Q: The target is a DUF1249 domain-containing protein from Guyparkeria. Its sequence: MNVNTGIPHYTEHDPFDQLMDLYEQNYILIRRLLGDLRRLTPGDEFTLGFQVIARVTERGRFTLELAFTDHAALDSQQQPVTLRVRIYLDARSAELHDPRHPAACLKADRTECNRARQSRNRLLQRWLLARLRRH

The starting antibody Fv: VH: QVQLVQSGAEVKKPGASVKVSCKGSGYTFTDSPMHWVRQAPGQRLEWIGEIWPSDSYAKYNQKFKGRVTLTVDISASTAYMELSSLRSEDTAVYYCARFEGGPALEIWGQGTLVTVSS VL: DVVMTQSPLSLPVTPGEPASISCRSSQSLLRPNGKNYLNWYLQKPGQSPQLLIYGASNRASGVPDRFSGSGSGTDFTLKISRVEAEDVGVYYCMQDLVLPITFGQGTKVEIK

Predicted starting complex, target first:
Amino acid sequence: MNVNTGIPHYTEHDPFDQLMDLYEQNYILIRRLLGDLRRLTPGDEFTLGFQVIARVTERGRFTLELAFTDHAALDSQQQPVTLRVRIYLDARSAELHDPRHPAACLKADRTECNRARQSRNRLLQRWLLARLRRH
Amino acid sequence: QVQLVQSGAEVKKPGASVKVSCKGSGYTFTDSPMHWVRQAPGQRLEWIGEIWPSDSYAKYNQKFKGRVTLTVDISASTAYMELSSLRSEDTAVYYCARFEGGPALEIWGQGTLVTVSS
Amino acid sequence: DVVMTQSPLSLPVTPGEPASISCRSSQSLLRPNGKNYLNWYLQKPGQSPQLLIYGASNRASGVPDRFSGSGSGTDFTLKISRVEAEDVGVYYCMQDLVLPITFGQGTKVEIK
């Protein structure tokens, strides 16, 4: 049981609350990078740094899909690294969609799935913070 | 009905500071950024900056580097623009403006005349 | 910064006749999704700016259909099919593609 009066319920042992906070933090970081997310439509594109691009790939009434690509960072197949993010506009949250991780959560209990999602979205957070710090 | 109501006219001396307020009503204050724009007599409109009320994140026109500070008071649904080290060329009408669900700045405050003279 | 250039800067008109205002940007305002980030405003004497046209060609709510916008990329036009006395004021084009937001010099429309 948590009484939230700001920061004080940081119970480091509650992965679900940590995950929801992380989703909201990533939403805020993306908004700081791209501006008003409610104005975005598919095909909108932003330069975030040398060879780093954000592109809007899909838009629903309450959802937004983004692809962040660093053309200077190559994966093991010599392709630019791309982070795919789903934004839930009404919930003011953002999550990293990574097909390499979805199977890990499908059979696990909710706590295991939340920990895997937390790890994945901490990577997204670090990546977003690096783009904001390029100023 | 969405409205932005600004504080009244101000007369300042060079080197002083001015703080203009902009109170919003008829919408959820934290849903969109507040923009600030000014217009010196006979001159074009000039964008000063924007602030997101939810996290107080602001972006500024480089022209005002170090002289402008944008803030918000969410509980009062009010945005503030403070401009320091005033010069005579800062004499202008200052506007707050925001989006109203559309793709452009649709809602403007009535403007606040700031006069900087000796 | 994106430079916005309007012509003419002064436009005396006869009531009932058409008027046309040109705006040119120093870089393209067209995104790959087909949207142009170019807007038109009217500032009547003693008033705040009022949005007329957004996205180069879309009329804002409540704006009469005698106002129309056209153009793409770097060249844009605002037309008033039949100028009325209430249309006097200064017209500005504005780009909101890139920060800082920038405006044209304004075109003063007045009845002759």

What is the site like?

A: It spans an arginine-rich helical stretch and nearby loops and strands. All structures and binding outcomes here are computed, not measured. H: and L: mark the antibody's heavy and light chains, each numbered sequentially; unprefixed residues are the target's.

Q: Does H:D31R with L:R31S enhance binding?

A: No, predicted binding falls sharply, and no reliable pose emerges. H:Asp31 forms a salt bridge with Arg92, which an arginine would probably repel. L:Arg31 only grazes Asp44 and Phe46, though its loss may contribute.

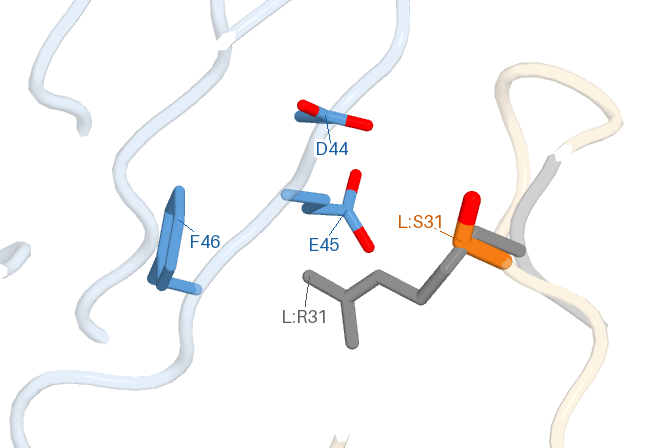
L:R31S overlaid on the earlier pose, with the old side chain gray, the new one orange, and target Asp44, Glu45 and Phe46 blue. Throughout, dashed lines are the polar contacts of just the one model drawn; the text follows the consensus of the predictions, so the two can differ.

Q: How do H:S54Q, H:A104L and L:R31K together rate for affinity?

A: Positive, by prediction, so all three carry forward. H:Gln54 keeps serine's hydrogen bond to Arg31 and also reaches Ile28. H:Leu104, like alanine, lacks a steady contact, and L:Lys31 merely brushes Asp44. Elsewhere, H:Thr30 gains a hydrogen bond to Arg92 and H:Glu100 a salt bridge to Arg38. No single substitution can take the credit.

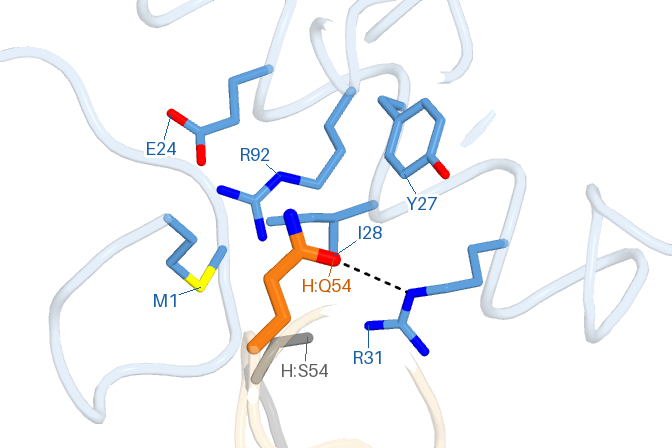
H:S54Q with target Ile28, Arg31 and Arg92.

Q: Which binds more tightly, the best design so far or its H:D31K, H:K59W, L:K35N variant?

A: The best design so far, by a wide predicted margin. The variant cannot be placed reliably. H:Lys59 and L:Lys35 only skim Arg32 and Thr41, respectively, whereas H:Asp31 pairs with Arg92, so a positive charge there is again a suspect.

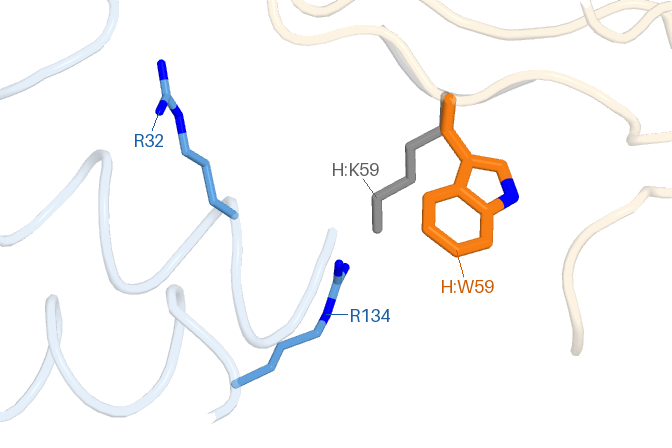
H:K59W overlaid on the earlier pose, with target Arg32 and Arg134.

Q: Should H:P33D with H:Y57W go into affinity maturation?

A: No; the pair severely undermines modelled binding and leaves the pose uncertain. H:Pro33 lightly touches Asp36 and Arg38, and H:Tyr57 rests against Arg32. Aspartate might repel Asp36, or tryptophan might be too bulky.

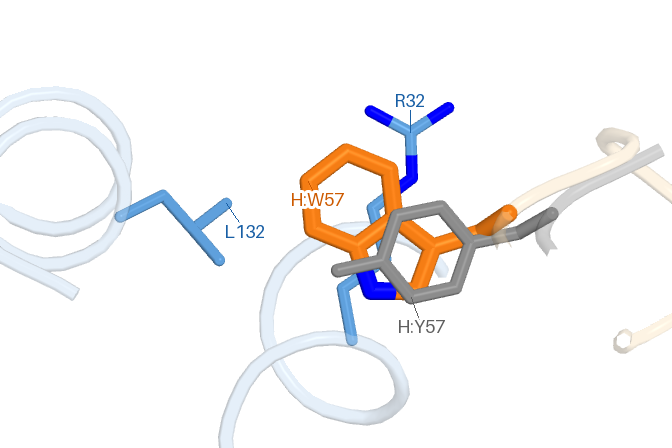
H:Y57W with target Arg32 and Leu132.

Q: Which way does affinity move with H:F99S and L:P32S?

A: Upward, in the prediction, making this the best design so far. Neither old residue holds a steady contact. Now the H:Ser99 backbone hydrogen-bonds to Arg38, and L:Ser32 to the Gly43 backbone. Arg39 gains packing from H:Leu104 and L:Tyr37 and a bond to the H:Gly102 backbone, while Arg38 loses its bonds to H:Asp31 and H:Glu100. The serines may let the loops settle around Arg39.

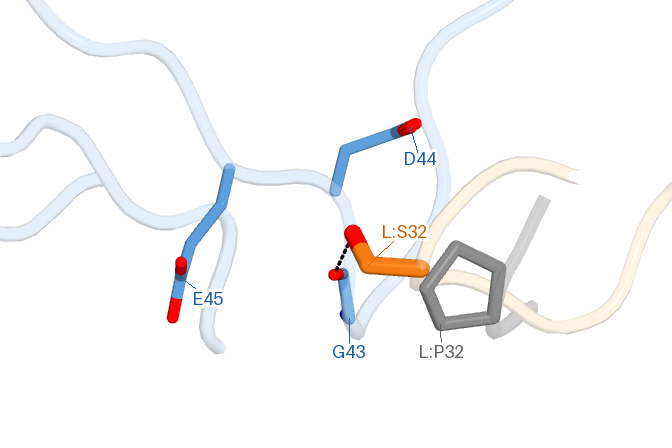
L:P32S with target Gly43, Asp44 and Glu45.

Q: Does H:W52D with H:G102W improve binding?

A: No, computed binding is far weaker, with no dependable pose. H:Trp52 lies against Arg31 and Asp36, offering a broad surface that aspartate lacks. H:Gly102 bonds to Arg39 through its backbone, where tryptophan may not fit.

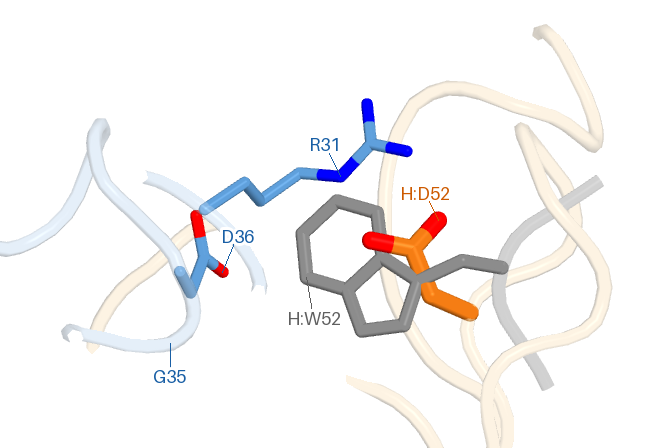
H:W52D with target Arg31, Gly35 and Asp36.

Q: Is H:D55Y with L:N33P positive, negative or null?

A: Strongly negative, as modelled, and the pose is unresolved. H:Asp55 touches Ile28 and forms salt bridges with Arg31 and Arg32, which tyrosine cannot make. Proline likewise lacks the amide with which L:Asn33 can hydrogen-bond to Thr41 and Asp44.

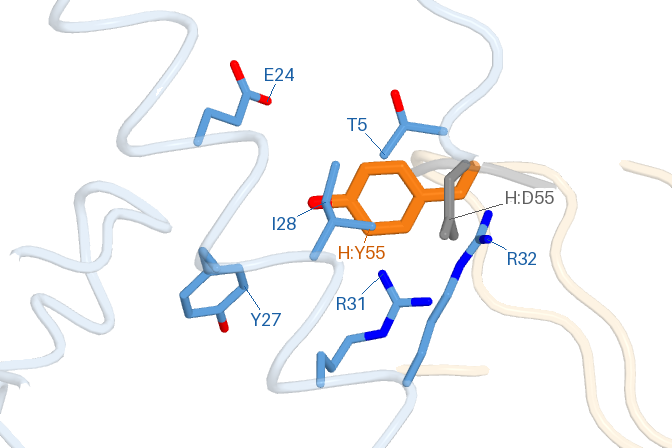
H:D55Y overlaid on the earlier pose, with target Ile28, Arg31 and Arg32.

Q: Which binds better, the H:D55Q, H:G101Q, H:L104Q variant or the best design so far?

A: The latter is predicted to be far tighter; the variant finds no convincing pose. Glutamine removes the H:Asp55 charge facing Arg31 and Arg32, adds bulk at H:Gly101 near Arg38 and Arg39, and replaces the leucine against Arg39. Any of these could hurt.

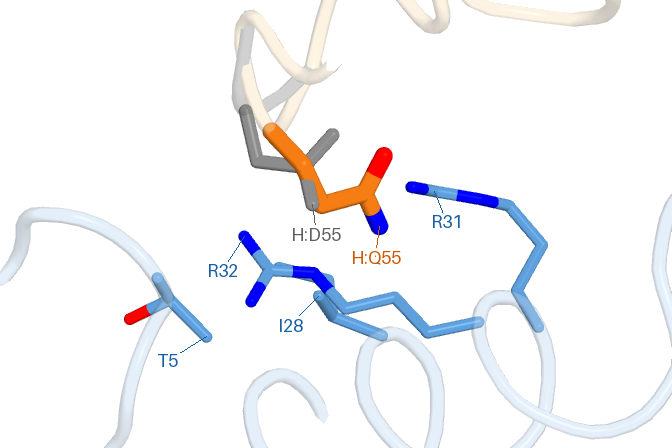
H:D55Q overlaid on the earlier pose, with target Ile28, Arg31 and Arg32.

Q: Should L:Y37R with L:D96W be carried forward?

A: No; expected binding drops steeply. L:Trp96 still leans on Arg39, but the aspartate's salt bridge and backbone hydrogen bond vanish. L:Arg37 loses tyrosine's packing on Arg39, and H:Leu104 lets go too. New heavy-chain hydrogen bonds to Arg38 and Arg39 apparently cannot compensate.

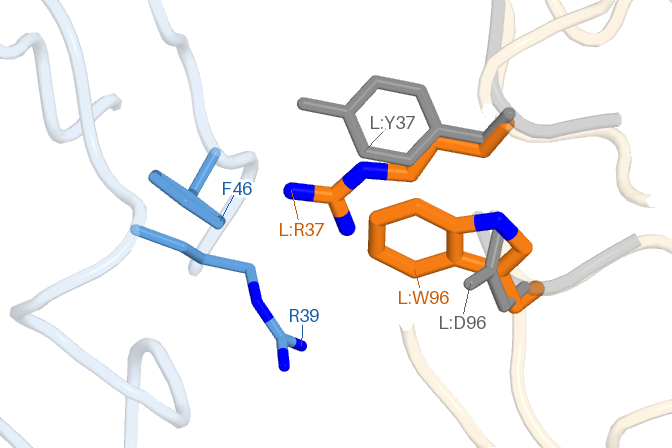
L:D96W and L:Y37R with target Arg39 and Phe46, the old binder overlaid on the new pose.

Q: Where does affinity go with H:E100G and H:E106D?

A: Predicted affinity rises, and both substitutions stay. Before and after, heavy position 100 only grazes Arg38 and position 106 has no steady contact, so their own contacts don't explain the gain. It may be indirect: H:Ser32 and the H:Asp31 backbone now hydrogen-bond to Arg38.

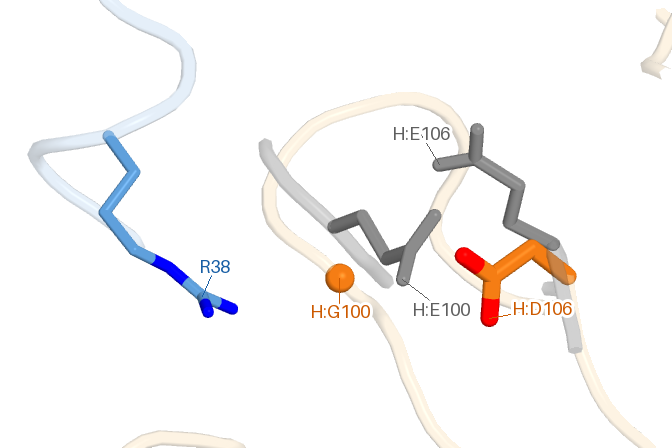
H:E100G and H:E106D with target Arg38.

Q: Does combining H:Y57E, H:L104P and L:K31N enhance binding?

A: No, it reduces modelled binding. H:Glu57 stays against Arg32 and adds a salt bridge to Arg31, but Arg39 loses the leucine's packing and its bond to H:Gly102. L:Asn31 trades a salt bridge with Asp44 for a hydrogen bond, and L:Asn33 releases Thr41 and Gly43. These losses seem to outweigh the gain.

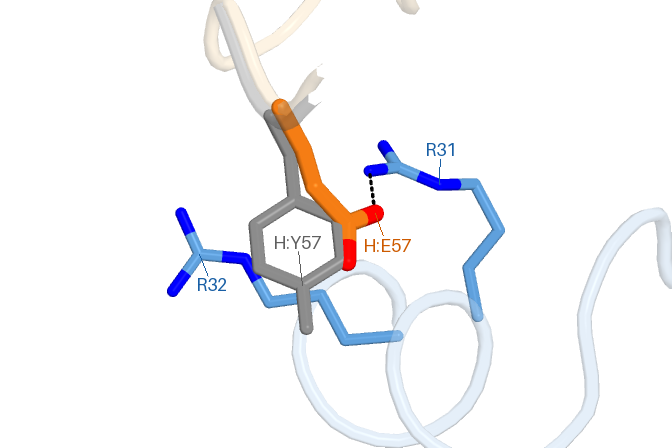
H:Y57E with target Arg31 and Arg32.

Q: How does H:D31Y with L:Y37D rate?

A: Most likely null, by prediction, so neither is kept. H:Tyr31 replaces the Arg92 salt bridge with packing and retains the backbone bond to Arg38, suggesting an acid is not essential here. L:Asp37 gives up packing on Arg39, whose backbone gains a bond to that of H:Gly101, while light-chain packing on Asp44 is lost. Opposing effects could be cancelling.

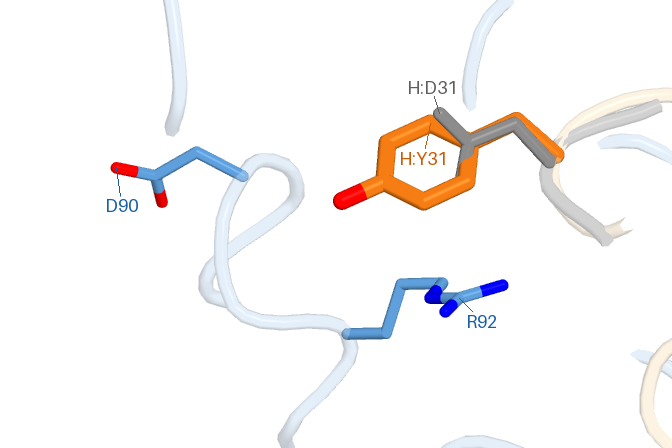
H:D31Y with target Asp90 and Arg92.

Q: Which is tighter, H:Q54D with H:L104T or the best design so far?

A: The best design so far, as computed. H:Asp54 gains salt bridges to Arg31 and Arg92 but leaves Ile28, while H:Thr30 and H:Asp31 lose their bonds to Arg92, perhaps through competition. The smaller H:Thr104 hardly reaches Arg39.

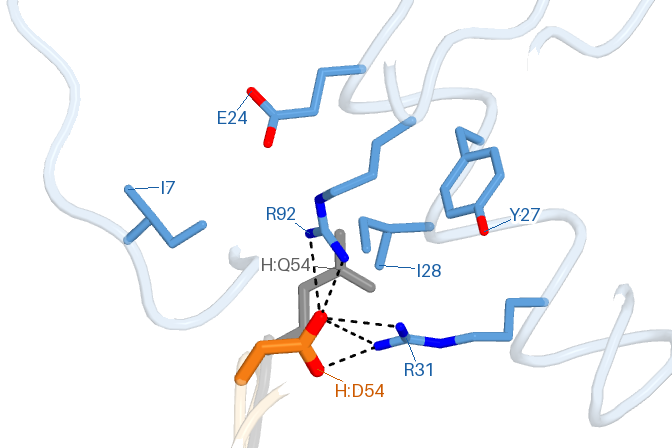
H:Q54D with target Ile28, Arg31 and Arg92.

Q: Should H:T30K, H:W52Y and H:Y57D enter affinity maturation?

A: No; together they weaken predicted binding. H:Lys30 pairs with Glu24 but puts a positive charge beside Arg92, where threonine hydrogen-bonds. H:Tyr52 preserves tryptophan's packing and adds a bond to the Asp36 backbone. H:Asp57 exchanges packing on Arg32 for a salt bridge to Arg31. The cost plausibly lies at heavy positions 30 or 57.

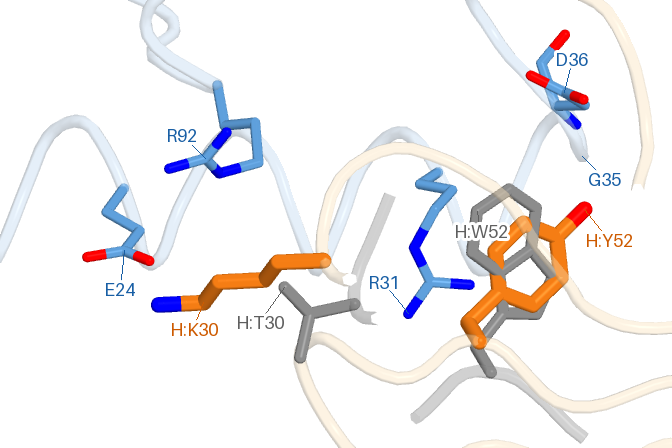
H:W52Y and H:T30K with target Glu24, Arg31, Asp36 and Arg92.

Q: Which variant ranks highest overall?

A: The one carrying H:S54Q, H:F99S, H:E100G, H:A104L, H:E106D, L:R31K and L:P32S. It is predicted to bind far better than the start, with a confidently modelled interface. Its sequence: VH: QVQLVQSGAEVKKPGASVKVSCKGSGYTFTDSPMHWVRQAPGQRLEWIGEIWPQDSYAKYNQKFKGRVTLTVDISASTAYMELSSLRSEDTAVYYCARSGGGPLLDIWGQGTLVTVSS VL: DVVMTQSPLSLPVTPGEPASISCRSSQSLLKSNGKNYLNWYLQKPGQSPQLLIYGASNRASGVPDRFSGSGSGTDFTLKISRVEAEDVGVYYCMQDLVLPITFGQGTKVEIK

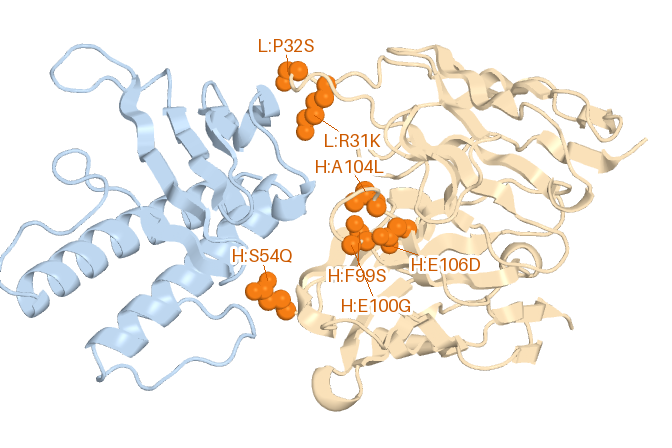
The final complex, with the target pale blue, the binder pale orange and side chains that differ from the start as orange spheres.

Q: What does this target want from a binder?

A: The predictions favor well-placed acids and packing around its arginines, though grouped substitutions make each preference an inference. Arg31 and Arg32 take the acid H:Asp55 and the aromatic H:Trp52 and H:Tyr57, with H:Gln54 reaching Ile28. Arg39 takes the acid L:Asp96, hydrophobic H:Leu104 and the H:Gly102 backbone. Arg38 and Arg92 suit hydrogen bonding from H:Thr30, H:Ser32 and the H:Ser99 backbone, with aspartate or perhaps tyrosine at heavy position 31. Thr41 through Asp44 suit the positive L:Lys31 and the small, polar L:Ser32 and L:Asn33.

The predictions disfavor positive charges near Arg92, removing the acids H:Asp55 or L:Asp96, bulk at H:Gly101 or H:Gly102, and new salt bridges that come at the expense of existing packing.